Our target is a ribonuclease, an RNA-cleaving enzyme, from Corynebacterium. The site we are looking at is made largely of loops, with charged and aromatic side chains, and also takes in a hydrophobic helical stretch.

The target sequence is: MSHGPSGSSASNDGDSTNRRTPAFPLLSAITLITMLAIGYSALHDDGVRECGPRQVPEEAFSLIDDIHSNSPLPYPATDGGHFGNYENELPQEHSNYYREYTVPTPGRTGRGERRLVTGGGTPQDPDVYYYTWDHYESFCEIPESDVE

We start from a 93-residue helical minibinder: MFVLAMNDKELEKEANKIIKKVKKNGEMPEDSQITLSMMYLVAKQFGNKKLAKKIYDVHADYLTHDEYVFAMKAAQEKLLKELEELEKEEEEQ

The predicted pose of the binder on its target:
């Protein structure tokens, strides 16, 4: 009668996180991050289209009225602040040409994604008005006839 | 903090800690702006849409656009530096 040697092996299979080749996924991530940044800047060329008839909410026109009348603005900590246009989403102008404002979104507790960017003129009477509903991802220009 | 070394759960945990402090204090200091932007970019790479959306909303609530653009650029630069450090460690082994 032969008995094989009794061996007790470790009880658990390993459950280690495997990080054998992080350089390939990490390089891909950095390349993607860099390409997104470069492409984002390059894709924001000139040619801002006019806003469509219903693309600008009534809250934006109420904000414009408040700007013209120098009334209290909805988000005083940020309203009327400098907008650098560093992504070149709008026409290139001197560094103090643009100002940004938050357009209220009814029912939201935070500032949301709606913005107005004004340019030129005076703070109360800008030359141009741009609207974004998607937090600076796209703009349309509010027609001059709509803001007179 | 080495954001590229975090797994998805660590990323969520650390981002939520910063977000909680920002909401408690009512402001987002520059270090938090940059660190959350790094976590946003990595969350997008992981496909963690819920965390990416959460960070995006906090940025929209607390930052001017100039601050957002600066923080995102600084975050990309810091992530590149983290990657370079990881590559150096691998080449030395």
């Amino acid at each position: 009668m032969s008995h094989g040697p009794s061996g007790s092996s470790a009880s658990n299979d390993g459950d280690s996180t495997n990080r054998r080749t992080p350089a390939f996924p990490l390089l891909s991530a950095i390349t993607l991050i860099t390409m997104l940044a470069i492409g984002y800047s390059a894709l924001h060329d000139d040619g801002v289209r006019e806003c469509g008839p219903r693309q600008v909410p009534e809250e934006a026109f109420s904000l414009i009225d408040d700007i013209h009348s120098n009334s209290p603005l909805p988000y005083p900590a940020t309203d009327g602040g400098h907008f650098g246009n560093y992504e070149n989403e709008l026409p290139q102008e001197h560094s103090n040409y643009y100002r940004e404002y938050t357009v209220p979104t009814p029912g939201r507790t935070g500032r949301g994604e709606r913005r107005l960017v004004t340019g030129g003129g005076t703070p109360q009477d800008p030359d141009v008005y741009y609207y974004t509903w998607d937090h600076y991802e796209s703009f349309c220009e509010i027609p001059e006839s709509d803001v007179e | 903090m080495f954001v590229l070394a975090m797994n998805d759960k660590e990323l969520e945990k650390e981002a939520n800690k910063i977000i909680k402090k920002v909401k408690k204090n009512g402001e987002m200091p520059e270090d938090s702006q940059i660190t959350l932007s790094m976590m946003y970019l990595v969350a997008k790479q992981f496909g963690n849409k819920k965390l990416a959306k959460k960070i995006y909303d906090v940025h929209a609530d607390y930052l001017t656009h100039d601050e957002y653009v600066f923080a995102m650029k600084a975050a990309q630069e810091k992530l590149l530096k983290e990657l370079e450090e990881l590559e150096k460690e691998e080449e030395e082994q």

Every structure and binding effect here is a computational prediction; none comes from the laboratory. Each variant is made from the best design so far, which we call the parent sequence, and is compared with it.

## Variant 1

We begin with E14->V, D61->K, Q76->K and L83->K, a set predicted to be strongly affinity-reducing. Of these binder residues, only D61, on helix 3, has steady contacts: it lies against target G110 and hydrogen bonds with R111. The variant has no reliable placement on the target. A lysine may be unwelcome beside that arginine-bearing loop, but four simultaneous mutations leave the cause open.

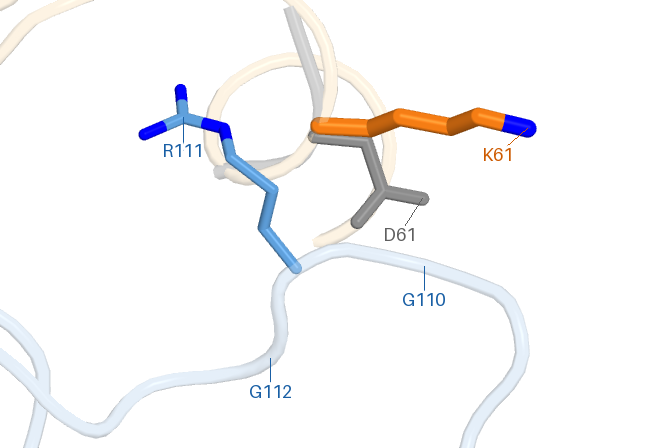
D61->K, overlaid on the parent pose near target G110, R111 and G112, with the old side chain gray, the new one orange and target residues blue. Dashes in these pictures mark polar contacts in a single prediction; the text follows the consensus of the predictions, so the two can differ.

## Variant 2

Given Q45->R, D61->G, D66->N and E87->M in the binder, we would expect greatly diminished binding. In the parent sequence, D66 on helix 4 hydrogen bonds to target H82 and the G84 backbone, and rests against F83 and Y86. No convincing complex emerges. Losing two interface aspartates is a plausible reason, though we cannot separate their effects.

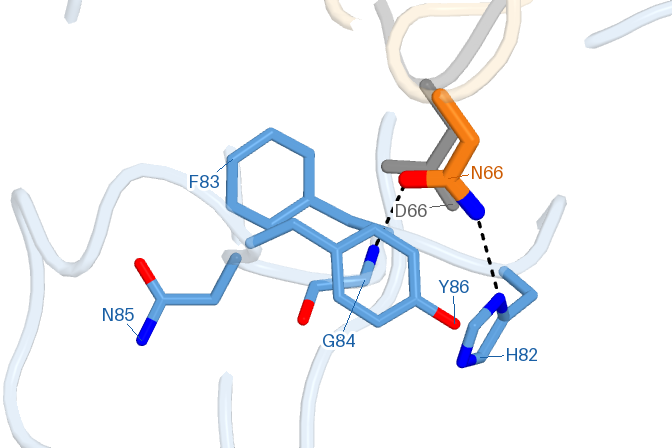
D66->N, with target H82 through Y86.

## Variant 3

Now the binder takes Y56->R and D57->N, and its predicted grip tightens. Before, binder Y56 lies against target E113 and H135, while D57 puts a negative charge close to E113. R56 keeps both contacts, reaches D134 and forms a salt bridge with E113; neutral N57 also settles against E113. Together, they appear to turn repulsion into attraction.

The binder shifts, gaining a hydrogen bond from Y40 and a salt bridge from K44, both to target E137, while its H65 and D66 give up some hydrogen bonds. This becomes the parent sequence.

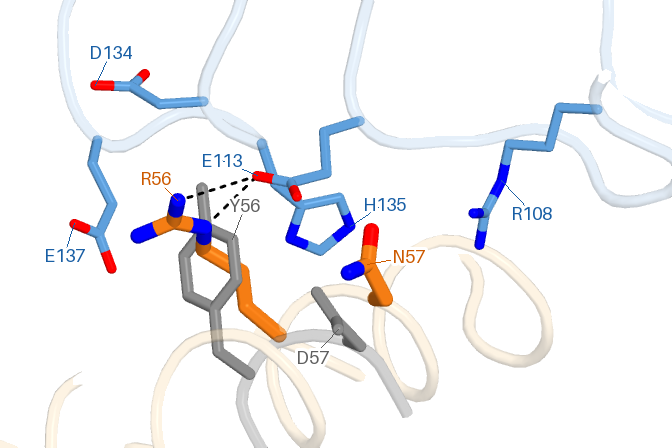
Y56->R and D57->N, with target R108, E113, D134, H135 and E137.

## Variant 4

With Q45->E and H65->G, the binder is expected to hold far less avidly than the parent sequence. Binder H65 touches target F83 and Y136 and hydrogen bonds to E87; glycine trades all that for a backbone hydrogen bond to E100. Binder position 45 moves from target I30 to F24.

As the binder repositions, its D66 recovers hydrogen bonds, but K44 loses target E137, and R56 loses D134 and H135. The losses may outweigh the gains, and either mutation could be responsible.

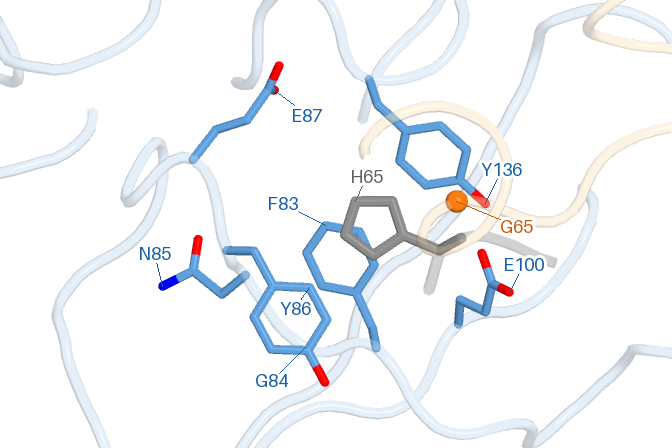
H65->G, with target F83, E87, E100 and Y136.

## Variant 5

For L86->A and E90->P, the computed effect is highly unfavorable for binding. Binder E90 rests on target F24, and proline loses that contact. Position 86, previously without a steady partner, only grazes F24 as alanine. Proline may disturb the end of helix 4, which would fit the accompanying shift in pose.

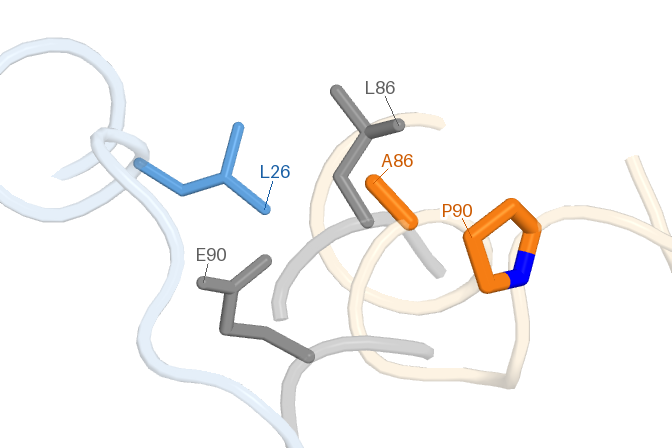
L86->A and E90->P near target L26, with the old binder overlaid on the new pose.

## Variant 6

Combining F2->L, F46->R, H59->L and H65->G seems to hurt predicted binding badly. No dependable pose remains, so we can only read the old contacts. Binder F46 sits against target L26, an awkward neighbor for a charged arginine, and H65 again loses its ring. Binder H59 only brushes target H135, and F2 has no steady partner. We cannot single out a culprit.

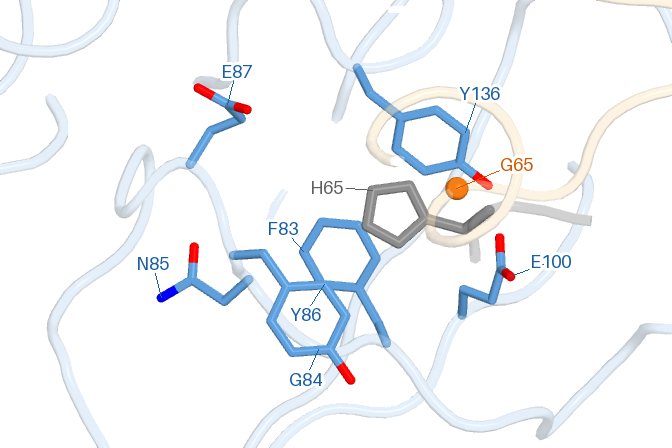
H65->G, with target F83 through E87, E100 and Y136.

## Variant 7

The variant carrying D61->N and E90->K is predicted to be sharply affinity-reducing. In this parent sequence, D61 forms a salt bridge with target R108 and hydrogen bonds to the backbone of R111 and G112. Asparagine is similar in size but lacks the charge, which may be why no clear pose is found. However, binder E90, which contacts target F24, changes too.

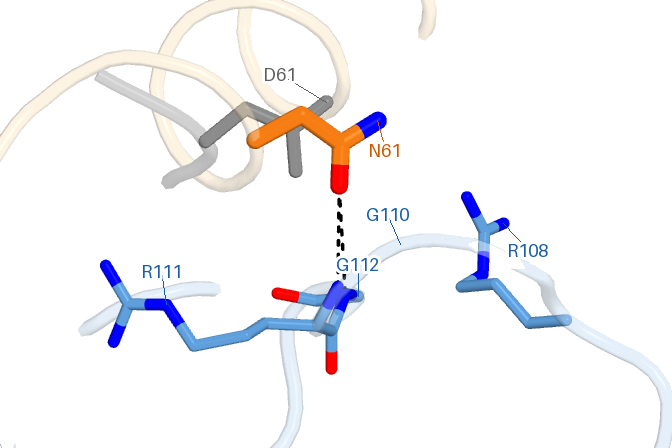
D61->N, with target R108, G110, R111 and G112.

## Variant 8

Given N57->S alone, the prediction is improved binding. Where the asparagine leans on target E113, the serine hydrogen bonds to target R108, and the pose adjusts. A small hydroxyl side chain seems to suit this spot between opposite charges. We carry S57 forward.

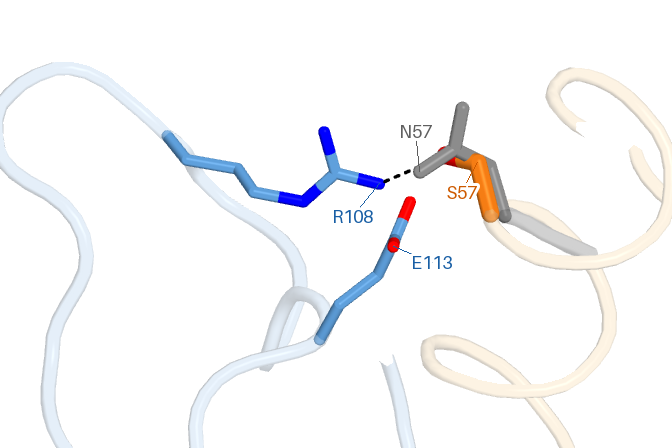
N57->S, with target R108 and E113.

## Variant 9

Here the binder is altered by H59->L, and its modelled grip loosens considerably. The histidine makes only glancing contact with target H135, and the leucine has no steady contact at all. The binder moves, and its D66 even gains a hydrogen bond to target Y86. These contacts do not explain so large a loss.

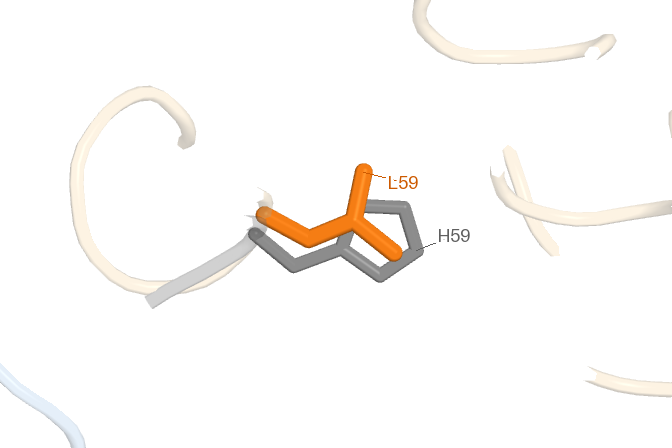
H59->L, with the old binder overlaid on the new pose and no target residue close enough to draw.

## Variant 10

A binder with D61->K and L83->K is predicted to bind much less avidly than the parent sequence. It finds no trustworthy pose. Binder L83 has no steady contact to lose, whereas lysine at 61 would put a positive charge where aspartate pairs with target R108. That reversal is the likelier cause, though it is not isolated here.

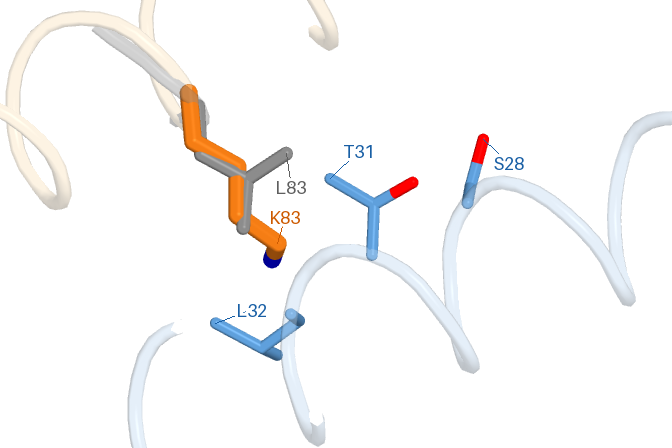
L83->K, overlaid on the parent pose near target S28, T31 and L32.

## Variant 11

Next come K44->H, L63->Y, H65->M and Q76->V, with a very unfavorable predicted effect on binding. Again the placement is uncertain. Histidine is a poor substitute in binder K44's salt bridge to target E137, and methionine cannot reproduce H65's hydrogen bond to target E87; both may matter. Binder L63 holds target R111 through its backbone, which tyrosine could in principle preserve, and Q76 has no steady contact.

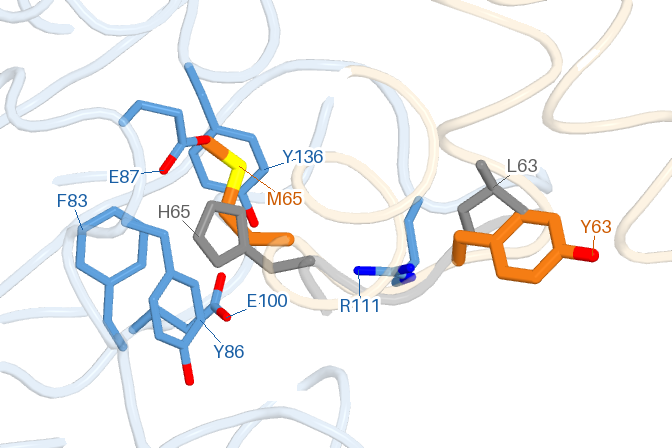
H65->M and L63->Y, overlaid on the parent pose near target F83, E87, R111 and Y136.

## Variant 12

The single mutation D61->Y seems to hurt a great deal in the prediction. No reliable complex forms, and this time position 61 alone is responsible. A short, negative side chain apparently suits target R108 and the backbone of G110 through G112. That reading also fits the variants containing lysine, glycine and asparagine here.

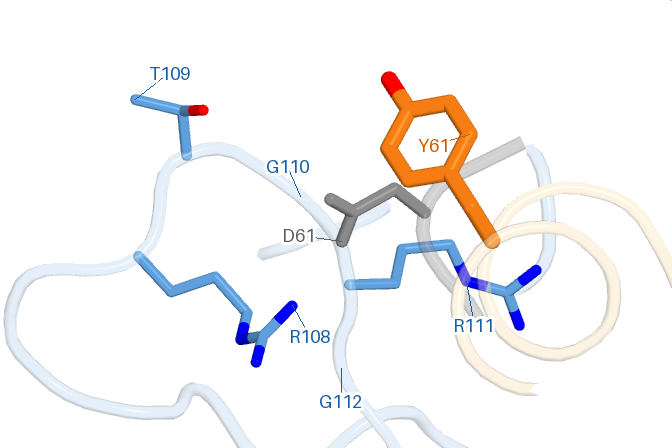
D61->Y, with target R108 through G112.

## Variant 13

Taken together, H59->L, Y62->F, H65->G and K73->R are computed to be affinity-enhancing. Binder G65 exchanges the histidine's contacts for backbone hydrogen bonds to target E100 and Y136. Binder R73, where lysine had no steady partner, forms a salt bridge with target E87 and hydrogen bonds to the Y86 backbone. L59 skims target H135, as histidine did, and F62 newly brushes R111. In the shifted pose, binder S57 gains a backbone hydrogen bond to R108, as does L63 to R115 and H135.

Notice that H59->L and H65->G both appear in earlier setbacks. Perhaps glycine lets the backbone approach while R73 takes over target E87, but no variant isolates that idea. All four mutations enter the parent sequence.

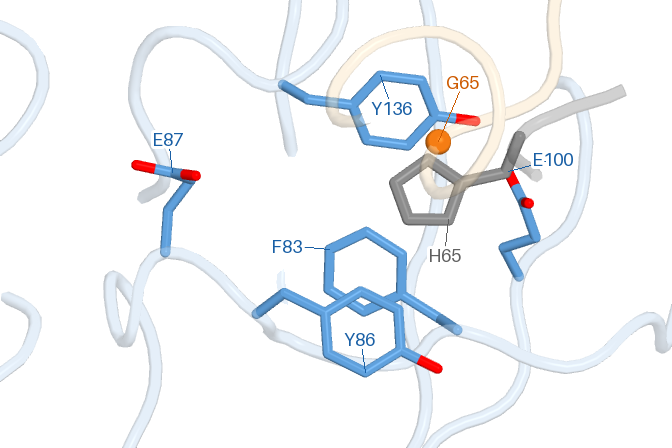
H65->G, with target F83, Y86, E87, E100 and Y136.

## Variant 14

With Y40->K and K49->T, we would expect improved binding. On binder helix 2, tyrosine's hydrogen bond to target E137 becomes a lysine salt bridge. Position 49 has no steady contact before or after. Binder Y68 loses its hydrogen bond to E137, but R56 now touches that glutamate, while binder F46 and L83 gain contacts with target A23 and I30, respectively. The added charge pairing is a plausible explanation, though the mutations come together. We keep both.

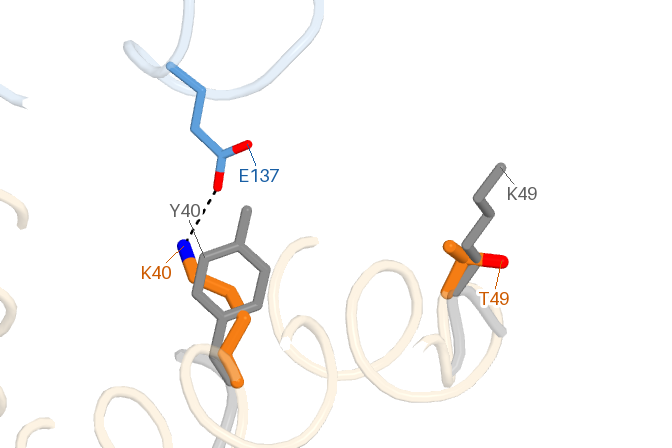
Y40->K and K49->T, with target E137 and the old binder overlaid on the new pose.

## Variant 15

The binder now receives L4->M and F46->I, and its predicted grip stays about the same. Binder F46 lies against target A23 and F24, whereas isoleucine just grazes A23. Position 4 keeps a faint contact with target P22 and loses one with A23. The pose shifts, and binder L86 leaves target L26. This region seems to tolerate some hydrophobic substitution, but the parent sequence stays.

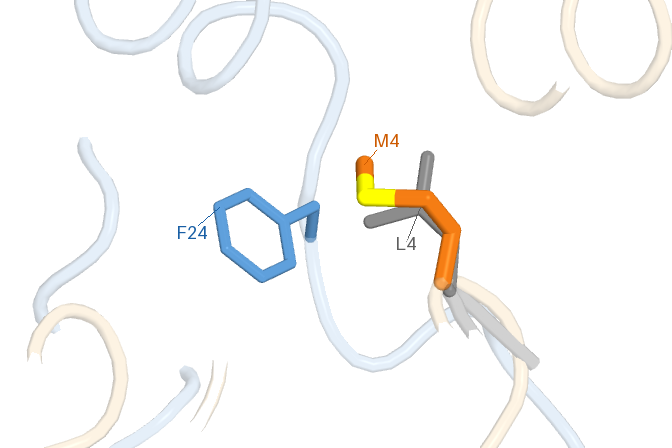
L4->M near target F24, with the old binder overlaid on the new pose.

## What this target wants

The best design is variant 14, predicted to bind far better than the start, with a confidently modelled interface. It carries Y40->K, K49->T, Y56->R, D57->S, H59->L, Y62->F, H65->G and K73->R.

Its sequence is: MFVLAMNDKELEKEANKIIKKVKKNGEMPEDSQITLSMMKLVAKQFGNTKLAKKIRSVLADFLTGDEYVFAMRAAQEKLLKELEELEKEEEEQ

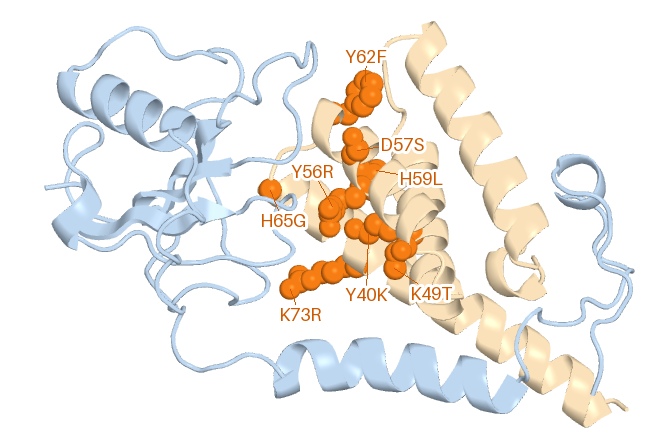
The final complex, with the target pale blue, the binder pale orange and side chains that differ from the start as orange spheres.

The predictions favor matching charge patch by patch. Facing the target's R108 loop, they favor aspartate at binder position 61 and serine at 57, both supported by single mutations. Facing acidic E113 and E137, they favor positive side chains at binder 40, 44 and 56.

Nearby, binder A60, L63 and G65 hydrogen bond through their backbones, D66 engages target H82 and G84, and R73 pairs with target E87. Hydrophobic binder residues F46, L79, L83 and L86 cover the target's nonpolar stretch from P22 to I33.

The predictions argue against replacing binder D61 and, less directly, against an acid beside target E113, a charge at binder 46 or proline at 90. And they favor L59 and G65 only in the company of F62 and R73, so those four are best carried as a set.